# Shaping a minibinder against Marinospirillum MinC

The target is the probable septum site-determining protein MinC from Marinospirillum: MADAANPRLNLVTTPFRLKGTSLPATLMQPNTDRLHLLETELKQRLAKGNSLLKAAPLVVELKDLESFNLRGFQKLCTDLGIQLVAIRSADSAFQSEAKSLGLMALNTQERPLVAANQEELGASKVYEGSVRSGQQLVHEKGDLIVLGSVNPGGEVLASGQIHVYGALRGRALAGIHGDVQARIFTLGLKAELVAIAGHYQTSLDSKAIQTGEAVCIALQDEKLVISKLSGMS

The starting design is a 76-residue minibinder: SNERIERLIERVLRALERAPDNPRNRIRKYKLKIYYNVLLEAMASSSSSSSSSFNFSPEFKERLIRYAERAIRKLE

The two are predicted to dock like this:
């Protein structure tokens, strides 16, 4: 009868050892999805002998972009001798696309929005004016602040919080990427619909708080809770 | 009027099932899931009862139908 349970019989046959290590990488943060502009700049930097592009693997961070031709960019990197190894993005669709292309998909740690151009003002997007019927405002990368009312038929969406410094009579959808901590603030709640991270309430359920008082709407135990701001102590 | 909403619910469900999950469709699908649940509530409210709220005025029902139809077309 062999002693098959003896662990020493396996120690000398281990073909490799695993160790954690750190590898420096270059981080590229494109502010455009236009591939020909990226190609021109990459070629220029390579022609000037930029060793970071040749010597280190590249991680591309996809932030504040609605679209990006990742397959085309991967081919461009291959053609230029640049080793693209990963993307970094909070967007699950970019993460899925990267994995399908054989790239690592790194999550963005919690961080403020990156100022990329004049369309982004700090970490929050501020809209001056009222949102009209049929109008939609969307801020996928943070908080949305409306300095005015949201009229019936108007719609505002944000990945973070929504502030309506006026009457909210239309629709507001906060936490659209699943942030259950997002809140909606308004100076007067008469909304058609409010939602936080997919949990919603229609005006059928919210008519009890229509006195023109400022309120905060938050998600507690998977239910929307409406609190008066002036009555909080 | 329940018949219109029932047909719309079926279209919504079919659009959600068939549309690919990609960045272009993320907001569209999110909104349509919200609208699906609101349409189900509209169905339940008209059959059960006693509510006469602003949400289910004829004007709001028509806006709700239009919101859903626009969202479906963008996914189709």

The site combines a hydrophobic patch (Leu173, Ile176, Leu193, Tyr200) with charged residues (Glu155, Arg171, Glu192). The binder's second helix lies across the patch, while its third meets target Arg171 and Glu192. All structures and binding outcomes here come from computation, not experiment.

Each candidate modifies the best design so far, called the parent.

## 1. S51F and Y67Q

Under S51F and Y67Q, predicted affinity stays about level. In the parent, binder Tyr67 hydrogen-bonds to target Arg171 and Glu192, while Ser51, in the binder's loop, has no lasting partner. The candidate cannot be placed reliably, so contacts do not explain this tolerance. Neither change is kept.

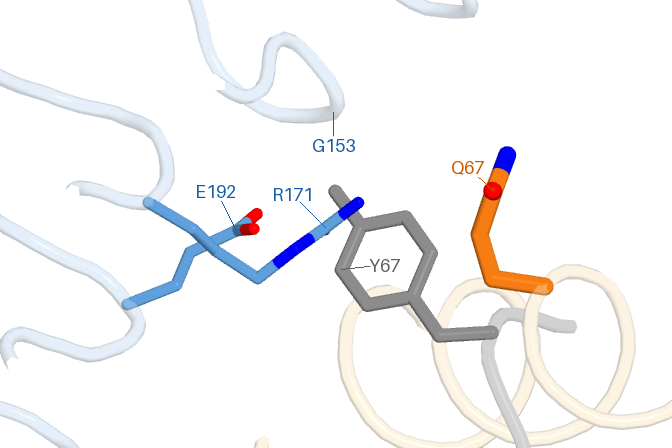
Y67Q beside target Arg171 and Glu192, with the old side chain gray, the new one orange and target residues blue. These views use one predicted model apiece and draw its polar contacts as dashes; the text goes by what most predictions agree on, which may be fewer bonds.

## 2. R26Y and E41L

With R26Y and E41L, modelled binding weakens. Binder Arg26 rests against target His177 in the parent, and binder Glu41 hydrogen-bonds to target Tyr200. Leucine cannot make that bond, a plausible cost, although the new pose is uncertain and either change could be responsible.

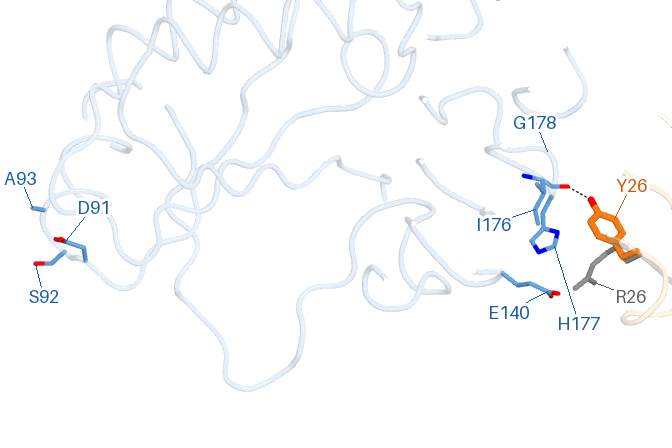
R26Y near target Glu140, Ile176 and His177.

## 3. P23Q and I34V

Should P23Q and I34V be made, recognition of the target is expected to deteriorate. Binder Pro23 has no steady contact, whereas Ile34 sits against target Leu193 and Tyr200. Valine is a carbon smaller and may fill that space less well, but there is no dependable pose to check.

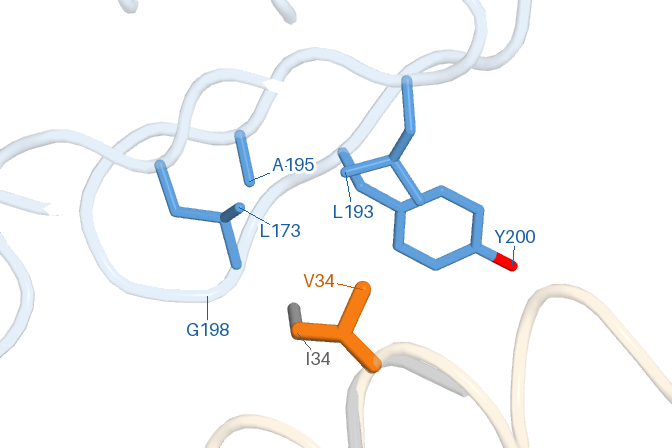
I34V laid onto the parent's pose, near target Leu173, Leu193 and Tyr200.

## 4. E41I and F54Y

Under E41I and F54Y, computed affinity moves downward. Binder Phe54 has no regular partner to lose, while isoleucine at 41 removes the group that bonds to target Tyr200. The candidate's placement is unresolved, but the result again suggests that a hydrophobic side chain suits position 41 poorly.

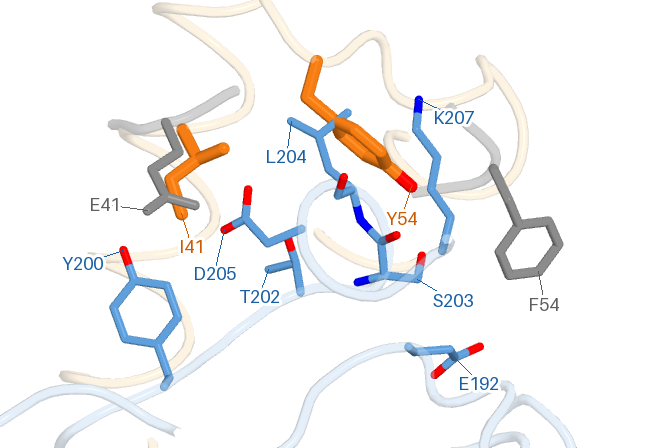
E41I and F54Y laid onto the parent's pose, near target Tyr200, Thr202 and Ser203.

## 5. V38N and F56R

With V38N and F56R, predicted binding weakens. In the parent, binder Val38 touches target Tyr200 and Thr202, and binder Phe56 touches target Leu204. Both changes put polar groups where nonpolar ones pack, and burying them may be costly. No reliable pose separates their effects.

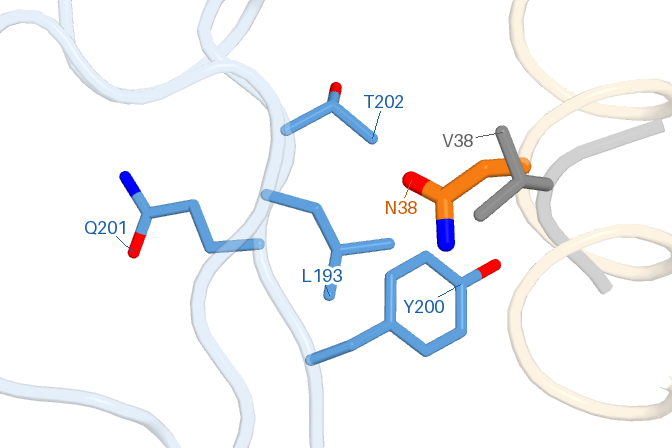
V38N laid onto the parent's pose, beside target Tyr200 and Thr202.

## 6. E41Q and R63P

Should E41Q and R63P be made, recognition is predicted to deteriorate. Glutamine removes the charge from the binder residue facing target Tyr200. Proline cannot keep binder Arg63's salt bridge to target Glu192 and may distort the third helix. Either could matter, and the pose is uncertain. The starting design remains the parent.

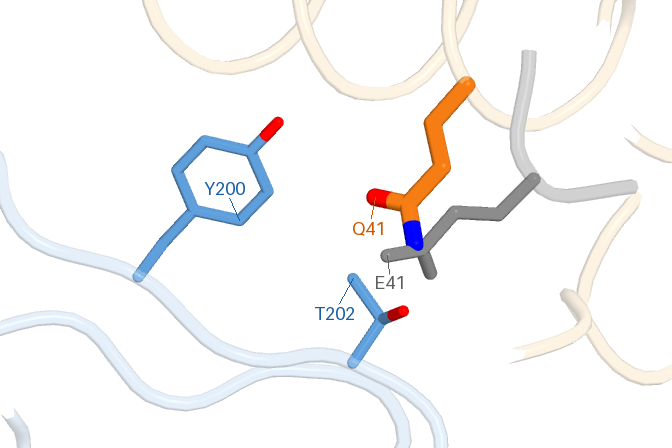
E41Q beside target Tyr200 and Thr202.

## 7. E41D and F54Q

Under E41D and F54Q, predicted affinity moves upward. Binder Asp41 keeps the hydrogen bond to target Tyr200 and adds a salt bridge to Arg8. Binder Gln54 now touches target Gln201 and hydrogen-bonds to Thr202.

The pose also shifts. Binder Tyr30, Lys33 and Ile34 pick up Leu9 or Leu11 in the target's N-terminal segment, while Tyr30 and Ile34 give up some earlier packing. Engaging this segment may explain the gain, though neither change is isolated. Both are carried forward.

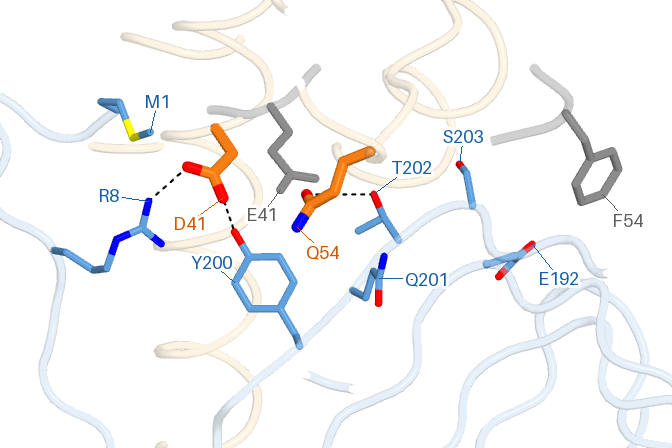
E41D and F54Q with target Arg8, Tyr200, Gln201 and Thr202.

## 8. L16I and D41Y

With L16I and D41Y, modelled binding weakens sharply. Binder Leu16 only grazes target Leu9, whereas Asp41 links target Arg8 and Tyr200. A bulky, neutral tyrosine cannot form the salt bridge, making it the likelier cause, though no trustworthy pose confirms this.

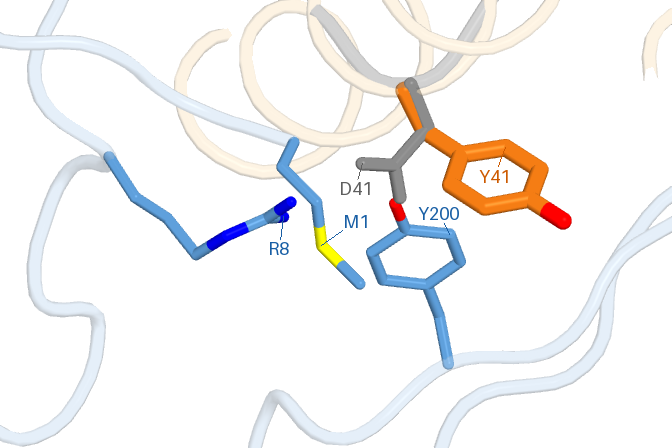
D41Y laid onto the parent's pose, near target Met1, Arg8 and Tyr200.

## 9. I34V and N37H

Should I34V and N37H be made, recognition is expected to continue essentially unaltered. Binder Val34 keeps target Leu173 but loses Leu11. Binder His37 retains asparagine's hydrogen bonds and adds packing against target Leu9, Leu11 and Tyr200, while binder Asp41 loses its salt bridge. Gains and losses may cancel, and the parent stays.

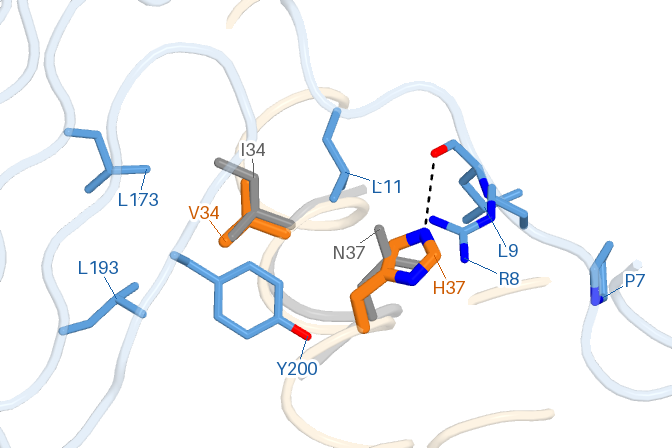
N37H and I34V among target Arg8, Leu9, Leu11, Leu173 and Tyr200.

## 10. A44Q and Y67N

Under A44Q and Y67N, computed affinity moves downward. Binder Gln44 only brushes target Met1, against which alanine packs. Binder Asn67 scarcely reaches target Arg171, giving up tyrosine's packing and hydrogen bonds with Arg171 and Glu192. These losses, with little in return, may account for the decline.

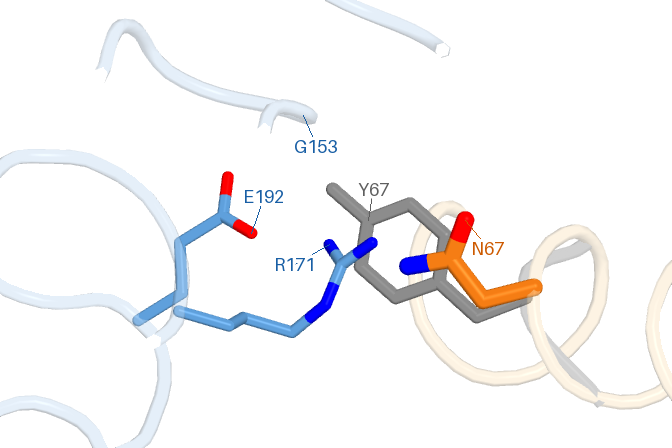
Y67N near target Gly153, Arg171 and Glu192.

## 11. N37I and L40K

With N37I and L40K, predicted binding holds roughly steady. Binder Ile37 leans on target Tyr200 but loses asparagine's hydrogen bonds, and binder Lys40 abandons leucine's contacts with target Ala2 and Asn6. Packing against target Leu9 and Leu11 also recedes. The contacts do not explain why this costs so little. Neither change is kept.

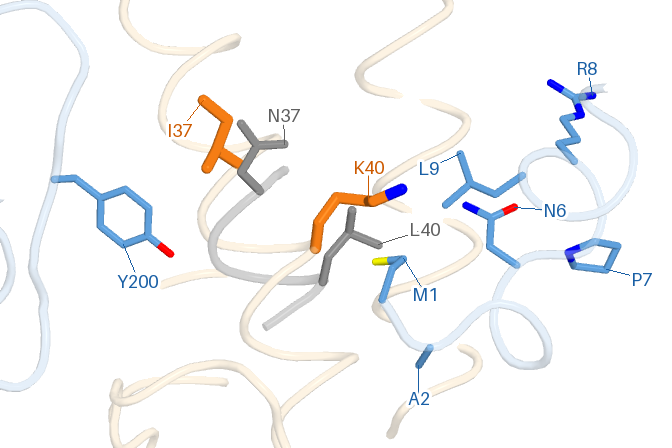
N37I and L40K near target Ala2, Asn6, Arg8, Leu9 and Tyr200.

## 12. Y35R and Y36F

Should Y35R and Y36F be made, recognition is predicted to deteriorate severely. In the parent, binder Tyr35 hydrogen-bonds to target Glu155 and Arg171, and binder Tyr36 to the backbone of target Pro7. An arginine may repel Arg171, and phenylalanine lacks the bonding hydroxyl. Without a settled pose, both explanations remain tentative.

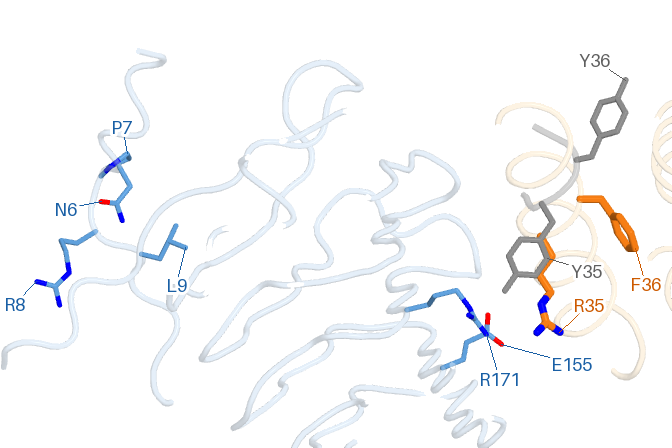
Y35R and Y36F with target Pro7, Glu155 and Arg171.

## 13. I27V and Y67D

Under I27V and Y67D, predicted affinity moves strongly upward. Binder Val27 touches target Glu140 and Ile176, just as isoleucine does. Binder Asp67 trades tyrosine's contacts for a salt bridge with target Arg171. Since the candidate with similarly sized but neutral Asn67 fares poorly, charge is a plausible reason.

Elsewhere, binder Tyr30 regains target Leu173 and moves its hydrogen bond from the backbone of target Gly198 to that of Ala197. Both changes enter the new parent.

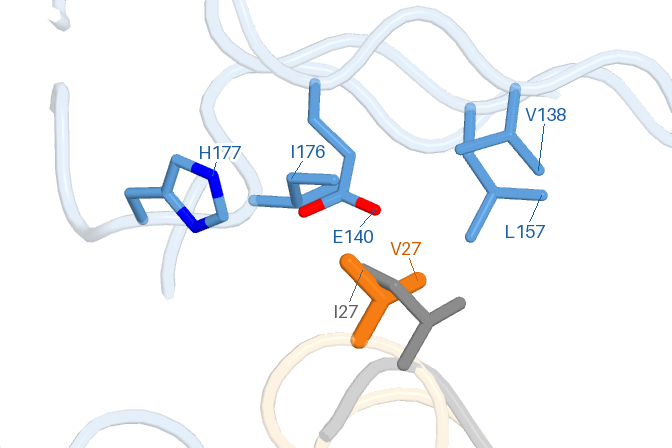
I27V near target Glu140, Ile176 and His177.

## 14. I34T and F60I

With I34T and F60I, modelled binding weakens greatly. Binder Ile34 nestles among target Leu11, Leu173 and Leu193, but threonine keeps only Leu173. Binder Ile60 still touches target Glu192, as phenylalanine does. A smaller, polar side chain among leucines looks unfavorable, although F60I may contribute.

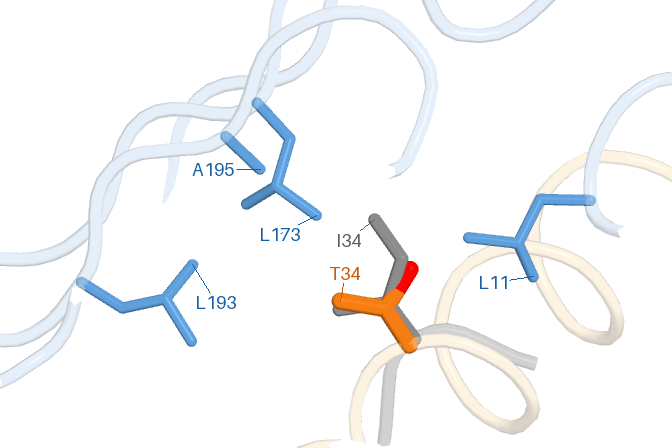
I34T among target Leu11, Leu173 and Leu193.

## 15. S53P and D67Y

Should S53P and D67Y be made, recognition is expected to deteriorate sharply. Binder Pro53 skims target Asp205, where serine has no steady contact. Binder Tyr67 recovers its hydrogen bonds to target Arg171 and Glu192 but forfeits the salt bridge, and binder Tyr30 loses target Leu173 and Ala197. Val27 is still present, which points toward Asp67 as the source of the earlier gain, though proline could carry its own cost.

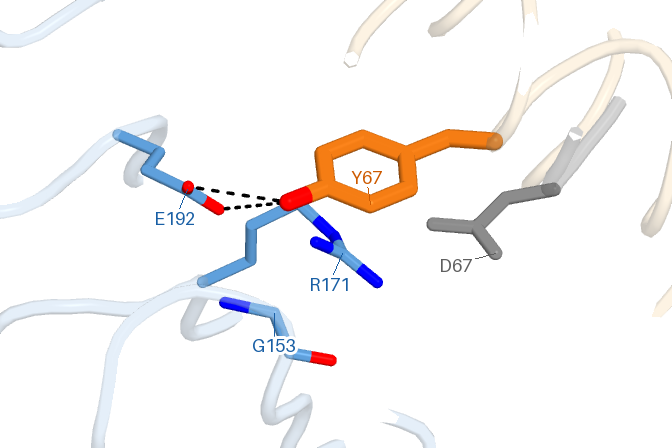
D67Y beside target Gly153, Arg171 and Glu192.

## 16. I34T and V38A

Under I34T and V38A, computed affinity moves steeply downward. Binder Thr34 loses target Leu11, and binder Ala38 hardly reaches target Tyr200, whereas valine meets both Tyr200 and Thr202. Shrinking side chains on neighboring helical turns probably leaves the hydrophobic patch underfilled.

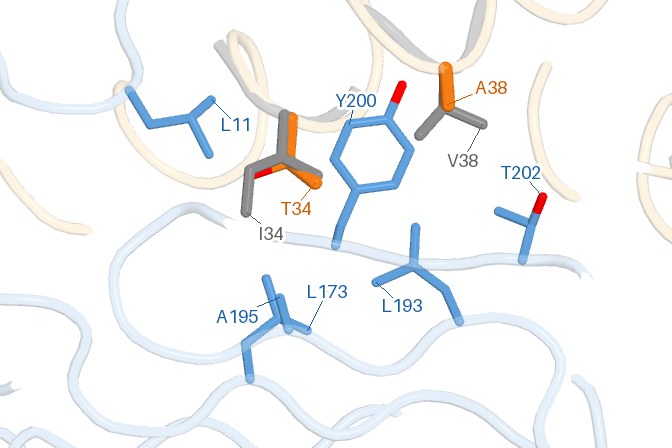
I34T and V38A with target Leu11, Leu173, Leu193, Tyr200 and Thr202.

## 17. I34T and N55D

With I34T and N55D, predicted binding weakens. Binder residue 55 bonds to target Ser203 through its own backbone, and aspartate preserves that link. Binder Thr34 loses target Leu11 and Leu193. Its recurrence in poorer candidates implicates threonine, although it is never tested alone. The parent stays.

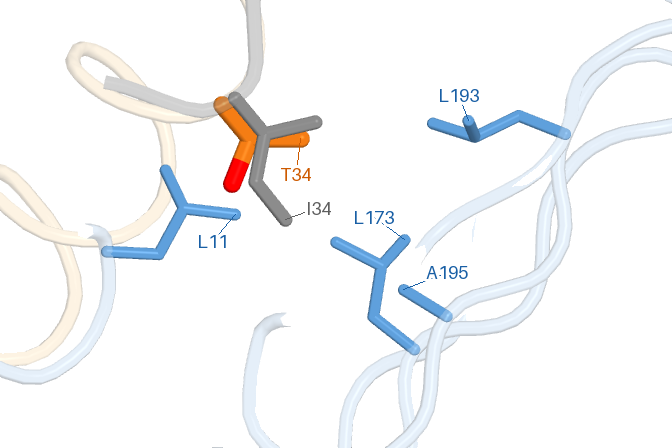
I34T near target Leu11, Leu173, Leu193 and Ala195.

## The final design and what the target favors

The best design carries I27V, E41D, F54Q and Y67D, and is predicted to bind far better than the start: SNERIERLIERVLRALERAPDNPRNRVRKYKLKIYYNVLLDAMASSSSSSSSSQNFSPEFKERLIRDAERAIRKLE

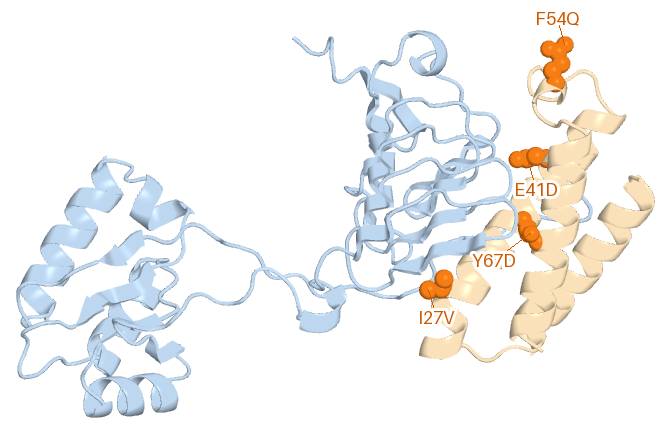
The final complex, with the target pale blue, the binder pale orange and side chains that differ from the start as orange spheres.

The predictions favor a second helix that fills the hydrophobic patch: binder Ile34 among target Leu11, Leu173 and Leu193, binder Val38 against target Tyr200 and Thr202, and binder Val27 and Tyr30 against target Ile176. Binder Tyr35 and Tyr36 add hydrogen bonds that appear worth keeping.

Around this core, they favor short acidic side chains facing arginines: binder Asp41 with target Arg8 and Tyr200, and binder Asp67 with target Arg171. Binder Arg63 supplies the opposite charge for target Glu192, while binder positions 37 and 40 appear more tolerant.

Because the changes come in pairs, each single-position preference is an inference. With that limit, the predictions argue against threonine at binder position 34, a smaller or polar residue at 38, an uncharged residue at 41, proline at 63, and giving up the aspartate at 67.